# Changing a minibinder against a family 108 glycoside hydrolase

The target was a glycoside hydrolase family 108 protein from Catalimonadaceae.

Target sequence: MSFETAYNHLMQFEGNYAHVKGDMGGETYKGIARRYHPHWSGWATIDEYKIKHGPLKRNHYIPDPELDQKVKAFYLANYWHEIYCSKIADERVAHLMFDFYVHSGHVGMKIVQRCVNQLLDRDVLKIDGIVGKITLNWINKIPGELLHDLIKERRRDFLEGLASRPGQSKFLKGWMRRVDSFPTLTDEAGSWV

Starting binder, the first template: MRRFNRERQKFKDKDEFLAWAEEQLEAFAEQFDARSDEDSGDEDFQQLRNLFLRLFARRLARF

Modelled complex:
Amino acid sequence: MSFETAYNHLMQFEGNYAHVKGDMGGETYKGIARRYHPHWSGWATIDEYKIKHGPLKRNHYIPDPELDQKVKAFYLANYWHEIYCSKIADERVAHLMFDFYVHSGHVGMKIVQRCVNQLLDRDVLKIDGIVGKITLNWINKIPGELLHDLIKERRRDFLEGLASRPGQSKFLKGWMRRVDSFPTLTDEAGSWV
Amino acid sequence: MRRFNRERQKFKDKDEFLAWAEEQLEAFAEQFDARSDEDSGDEDFQQLRNLFLRLFARRLARF
């Protein structure tokens, strides 16, 4: 439900099949790298598919519902659960943090912790990139729209910093599109009719 | 907890928004007392309350 929405959003930014030429075990499917996850059960499914249909082109989608479920289970176990997204009261904060954790790992979670300390105007959290009980408790006390929007802007700042490194500026446009897929919440009008 | 983190709703006018904002501050105060531990106190309560007031002021300015 909440994970389902976050996962579907994430999949807009993850490619299908890719294999870095000349790098043994460098296969990637839906952002899952064989080099780092050689025992993920989806690789058996992918290997069988390759036997039947031959070598795969870059960005080939494998139309196998069981494989789709294995990809989803991988992200649920390794990312959503690892930072306890189901315990984050504001789903919009949970979705942004999930995407940030997938994209930037523990560096992203350190940025989240710095945002909390900034809003509290004191060091209530250790900046260790580990989302534990104390980090969750403070996240859930802060107005979600303010926290969401600060995390979004600090993520933008981080990615702009990465893009300033030699050879990295070509990624900036795609990185900003991903950041901007999370709308700024405090810009929404409180109107209606 | 869920009430003071609740997603913004559409409002007919400023008065409806202000009534909703007051309810959020009351819910926050109740939840803060129920969930507080030795690592948080009156200064943290005031800072969090000020963050909610800042959020509401930004929303009000957009009417």

All structures were predicted, and every binding outcome was inferred from them rather than measured.

## 1. R35Y

R35Y left predicted affinity about the same, and the template was kept. In the binder's first helix, R35 had only grazed target N137 and K141, and the tyrosine found no lasting contact, so little was traded.

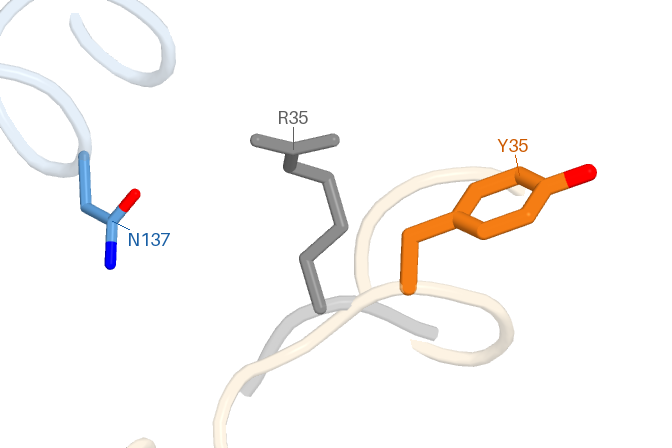
R35Y near target N137, with the old side chain gray, the new one orange and the target blue. These views use one predicted model apiece and draw its polar contacts as dashes; the discussion ignores those that don't recur across predictions.

## 2. R6L

R6L also made no appreciable difference to predicted binding and was set aside. This position in the binder's N-terminal loop exchanged a glancing contact with target R92 for an equally faint one with target E145.

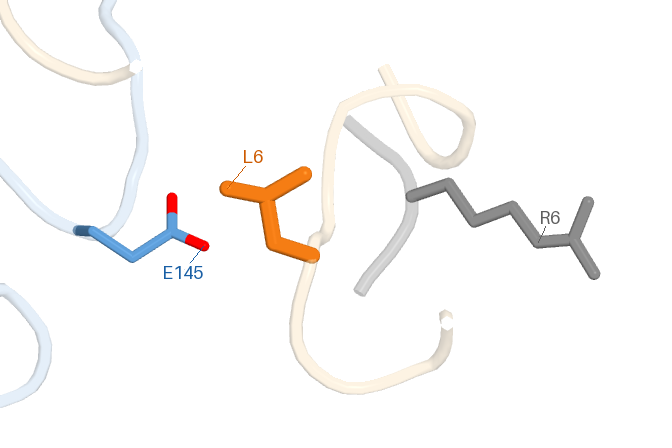
R6L beside target E145, with the old binder laid onto the new pose.

## 3. F52A/L55F/R59G

With F52A/L55F/R59G, predicted affinity decreased. In the template's second helix, F52 lay against target P143, L55 against target E145 and L146, and R59 formed a salt bridge with that same glutamate. The candidate could not be placed reliably. Losing a ring and a charge pair plausibly hurt, as might glycine in a helix, but no single change could be blamed.

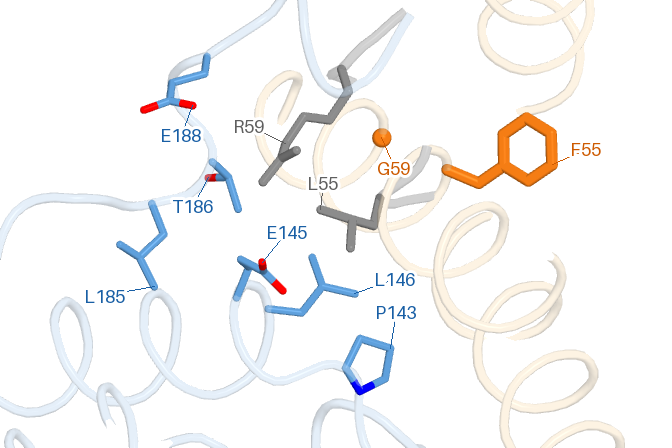
L55F and R59G with target P143, E145, L146 and T186.

## 4. Q47V

The Q47V candidate was predicted to bind about as tightly as the template, which stayed. In the second helix, Q47 had hydrogen-bonded to the backbone of target L119 and rested on target L120. Valine kept only the L120 contact, suggesting that the hydrogen bond was dispensable here.

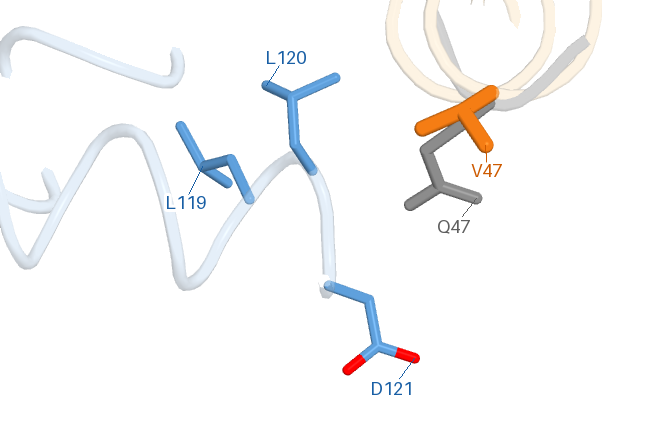
Q47V with target L119, L120 and D121.

## 5. F4E

F4E had little effect on predicted affinity and was not kept. Although the pose shifted, neither phenylalanine nor glutamate at this loop position made consistent contact with the target, which may explain the tolerance.

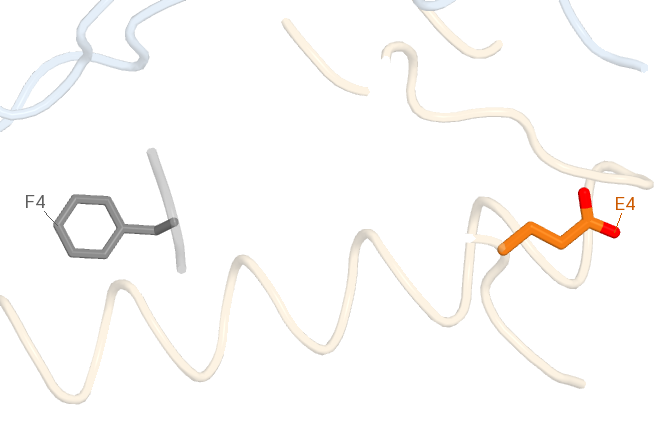
F4E, with the old binder laid onto the new pose and no target residue near enough to draw.

## 6. K10R

Predicted affinity held steady with K10R. The loop lysine had brushed target S191 and W192; arginine lay against target V193, while binder K14 settled on target W192. These added contacts brought no evident advantage, and the template remained.

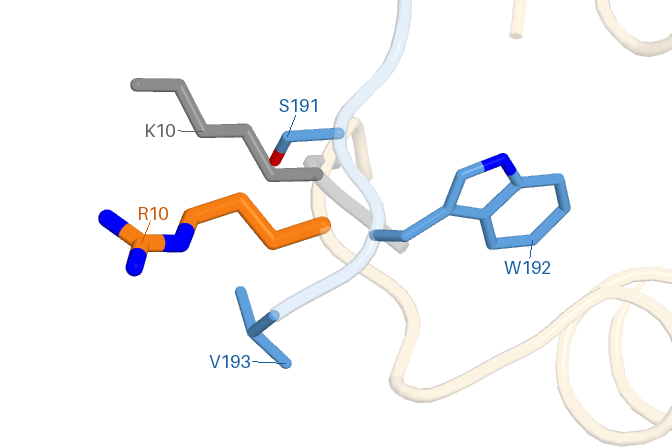
K10R with target S191, W192 and V193.

## 7. E7D/L55Y/R59F

The E7D/L55Y/R59F candidate was predicted to bind more weakly. Binder E7 had no stable partner, whereas L55 had touched target E145 and L146, and binder R59 had paired with target E145. Phenylalanine cannot form that salt bridge, and tyrosine may have fitted poorly, but without a reliable pose these remained guesses.

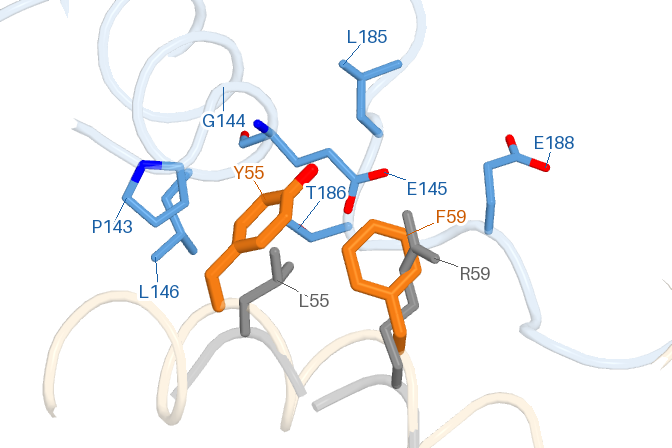
L55Y and R59F laid onto the earlier pose, near target P143, E145, L146 and T186.

## 8. R6L/R35Y

Combining R6L/R35Y left predicted affinity essentially unchanged, so the starting design remained the template. Binder L6 made a backbone hydrogen bond to target E145, replacing the arginine's faint contact with target R92. Binder Y35 again lacked a steady partner.

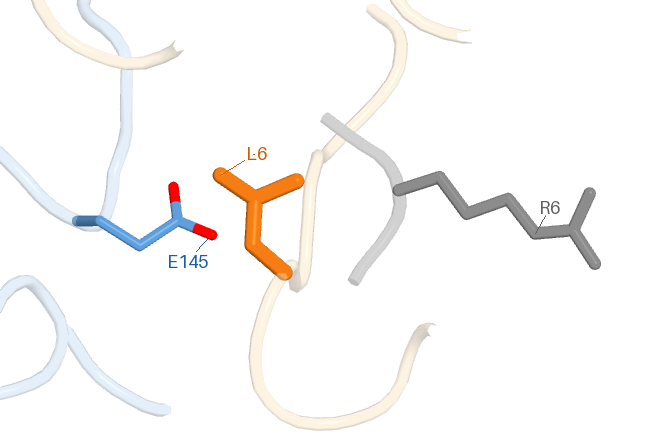
R6L and target E145, with the old binder superimposed on the new pose.

## 9. F4V/N5F/L55K

F4V/N5F/L55K decreased predicted affinity. In the binder's loop, F4 had made no lasting contact and N5 had only skimmed target R92. Binder L55 had been more engaged, and a charged lysine might suit its nonpolar partner, target L146, poorly. No dependable pose emerged, however, and the changes could not be separated.

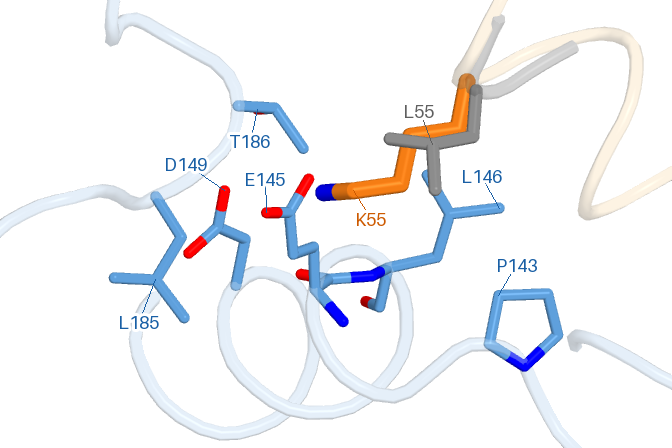
L55K laid onto the earlier pose, near target P143, E145, L146 and D149.

## 10. R8P/R35Y

With R8P/R35Y, predicted affinity increased, and this candidate became the template. Binder R8 had grazed target E188 and S191, while the proline made no steady contact. The pose shifted, Y35 now rested on target N140, and binder R58 and R62 lost hydrogen bonds to target T186 and D187, respectively.

Because R35Y alone had been neutral, R8P appeared to make the difference, at least alongside the tyrosine. Proline restricts the backbone and may have reshaped the loop; the contacts alone did not explain the gain.

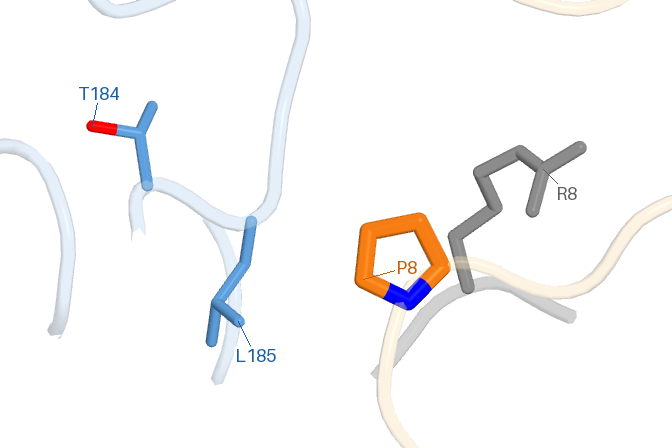
R8P near target T184 and L185, with the old binder laid onto the new pose.

## 11. R3L/Q47L/R62H

R3L/Q47L/R62H was predicted to bind more weakly than the new template. Binder Q47 had hydrogen-bonded to target R122 and the backbone of target L120; leucine, lacking a polar group, simply lay against target R122 and W138. Binder position 3 remained unengaged, and H62 lost the arginine's light touch on target D187.

As the pose moved, target R122 switched its salt bridge from binder D44 to E43, and binder R2 approached the like-charged target R92. Both lost hydrogen bonds and repulsion may have contributed.

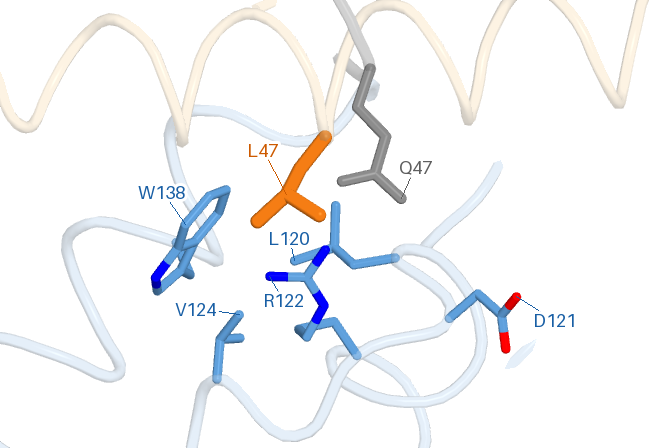
Q47L with target L120, D121, R122 and W138.

## 12. R6L/G41T/F52I

R6L/G41T/F52I produced a large increase in predicted affinity and became the template. Where binder R6 had grazed target R92, L6 nestled against target E145 and L146, with a backbone hydrogen bond to E145. Loop residue T41 just reached target R122, where glycine had had no partner, and binder I52 preserved the contact with target P143.

In the shifted pose, binder E7 formed a salt bridge with target R92, and binder P8 met target T186 and D187. The gain plausibly came from seating the N-terminal loop. R6L had been neutral twice in the starting template, however, so the credit belonged to the combination in this background.

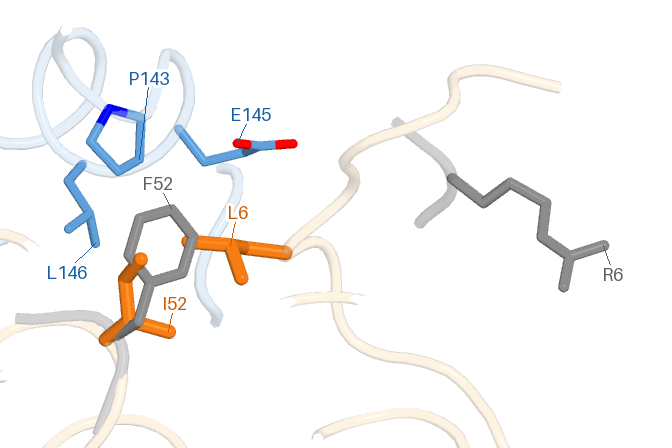
R6L and F52I with target P143, E145 and L146, the old binder laid onto the new pose.

## 13. R2Y/L55S

Predicted affinity decreased sharply with R2Y/L55S. Binder R2, though near target R92, had formed salt bridges with target D90 and E145; tyrosine instead lay on target K141. Binder L55 had by now been only lightly engaged, and serine contacted target L146 and hydrogen-bonded to the backbone of target W192.

The pose changed, separating binder F4 from target P143 and breaking the bridge from binder E7 to target R92. Displacement of the loop probably outweighed the new contacts.

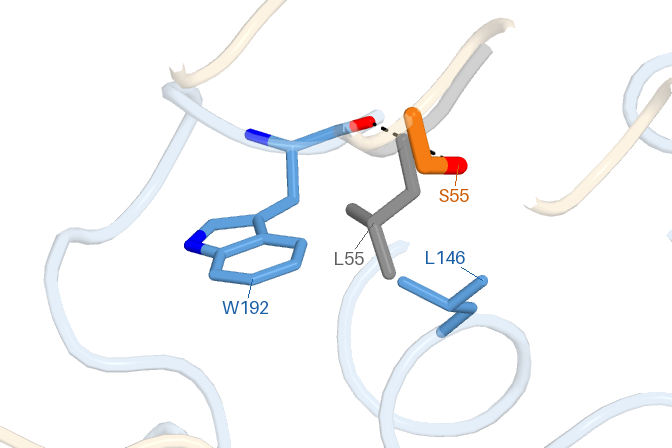
L55S with target L146 and W192, the old binder laid onto the new pose.

## 14. D39G/S40D/R62D

The D39G/S40D/R62D candidate was predicted to bind far more weakly. In the loop between the binder's helices, G39 lost a backbone hydrogen bond to target R122, and D40 traded serine's packing against target W138 and K141 for a salt bridge with K141.

Binder R62 had paired with target D187 and E188, whereas aspartate hardly reached D187 and was likely repelled by this acidic patch. The pose also shifted, costing binder L6 and E7 their bonds to target E145 and R92, respectively.

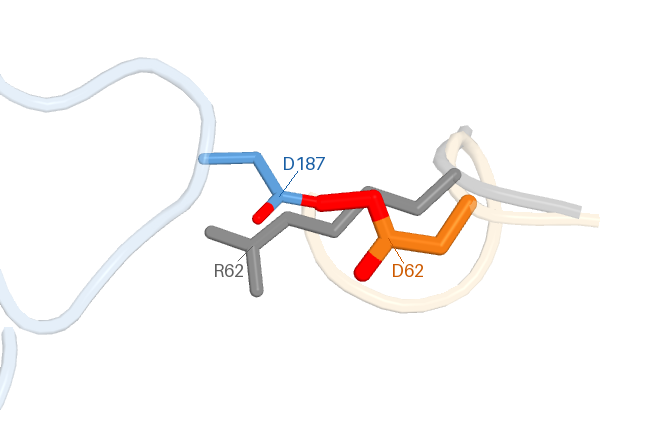
R62D near target D187, with the old binder laid onto the new pose.

## 15. F4V

F4V increased predicted affinity and was carried forward. Both phenylalanine and valine rested on target P143, but with valine, binder R3, L6 and E7 gained packing against target A89, P143 and E145, respectively. The smaller side chain may have let the loop settle closer. Candidate 9 had carried the same change, but in another template and with two others.

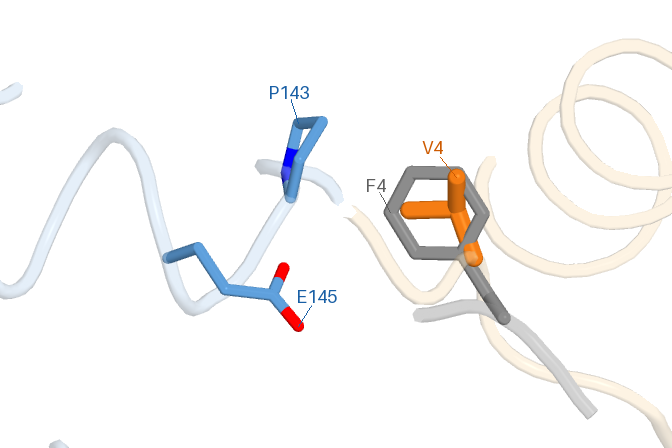
F4V with target P143 and E145.

## What the predictions favored

Candidate 15 was the best design, carrying F4V/R6L/R8P/R35Y/G41T/F52I, and was predicted to bind far more tightly than the start.

Final sequence: MRRVNLEPQKFKDKDEFLAWAEEQLEAFAEQFDAYSDEDSTDEDFQQLRNLILRLFARRLARF

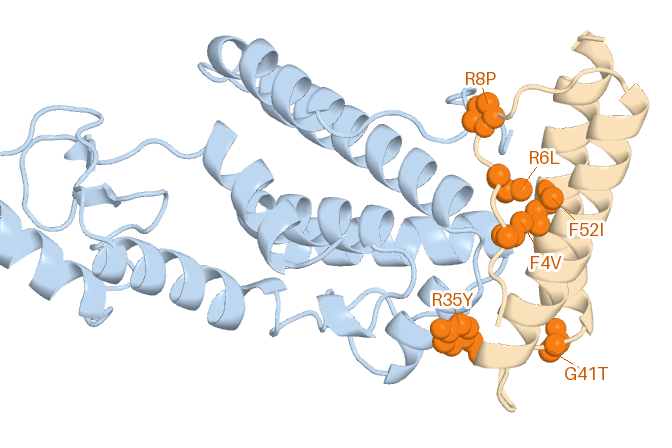
The final complex, with the target pale blue, the binder pale orange and side chains that differ from the start as orange spheres.

The predictions favored nonpolar cover for target L119, L120, I142, P143 and L146, supplied by binder V4, L6, F28, L48, L51 and I52. Compact aliphatic side chains suited positions 4 and 6 in a loop containing P8, while aromatic Y35 lay against target N140 and K141.

Around this center, they favored complementary charges: binder R3 with target D90, E7 with target R92, D44 with target R122, and R58, R59 and R62 with target D187 and E188. They argued against replacing binder R2, L55, R59 or R62, particularly with an acid at position 62, although each of these warnings came from candidates carrying several changes.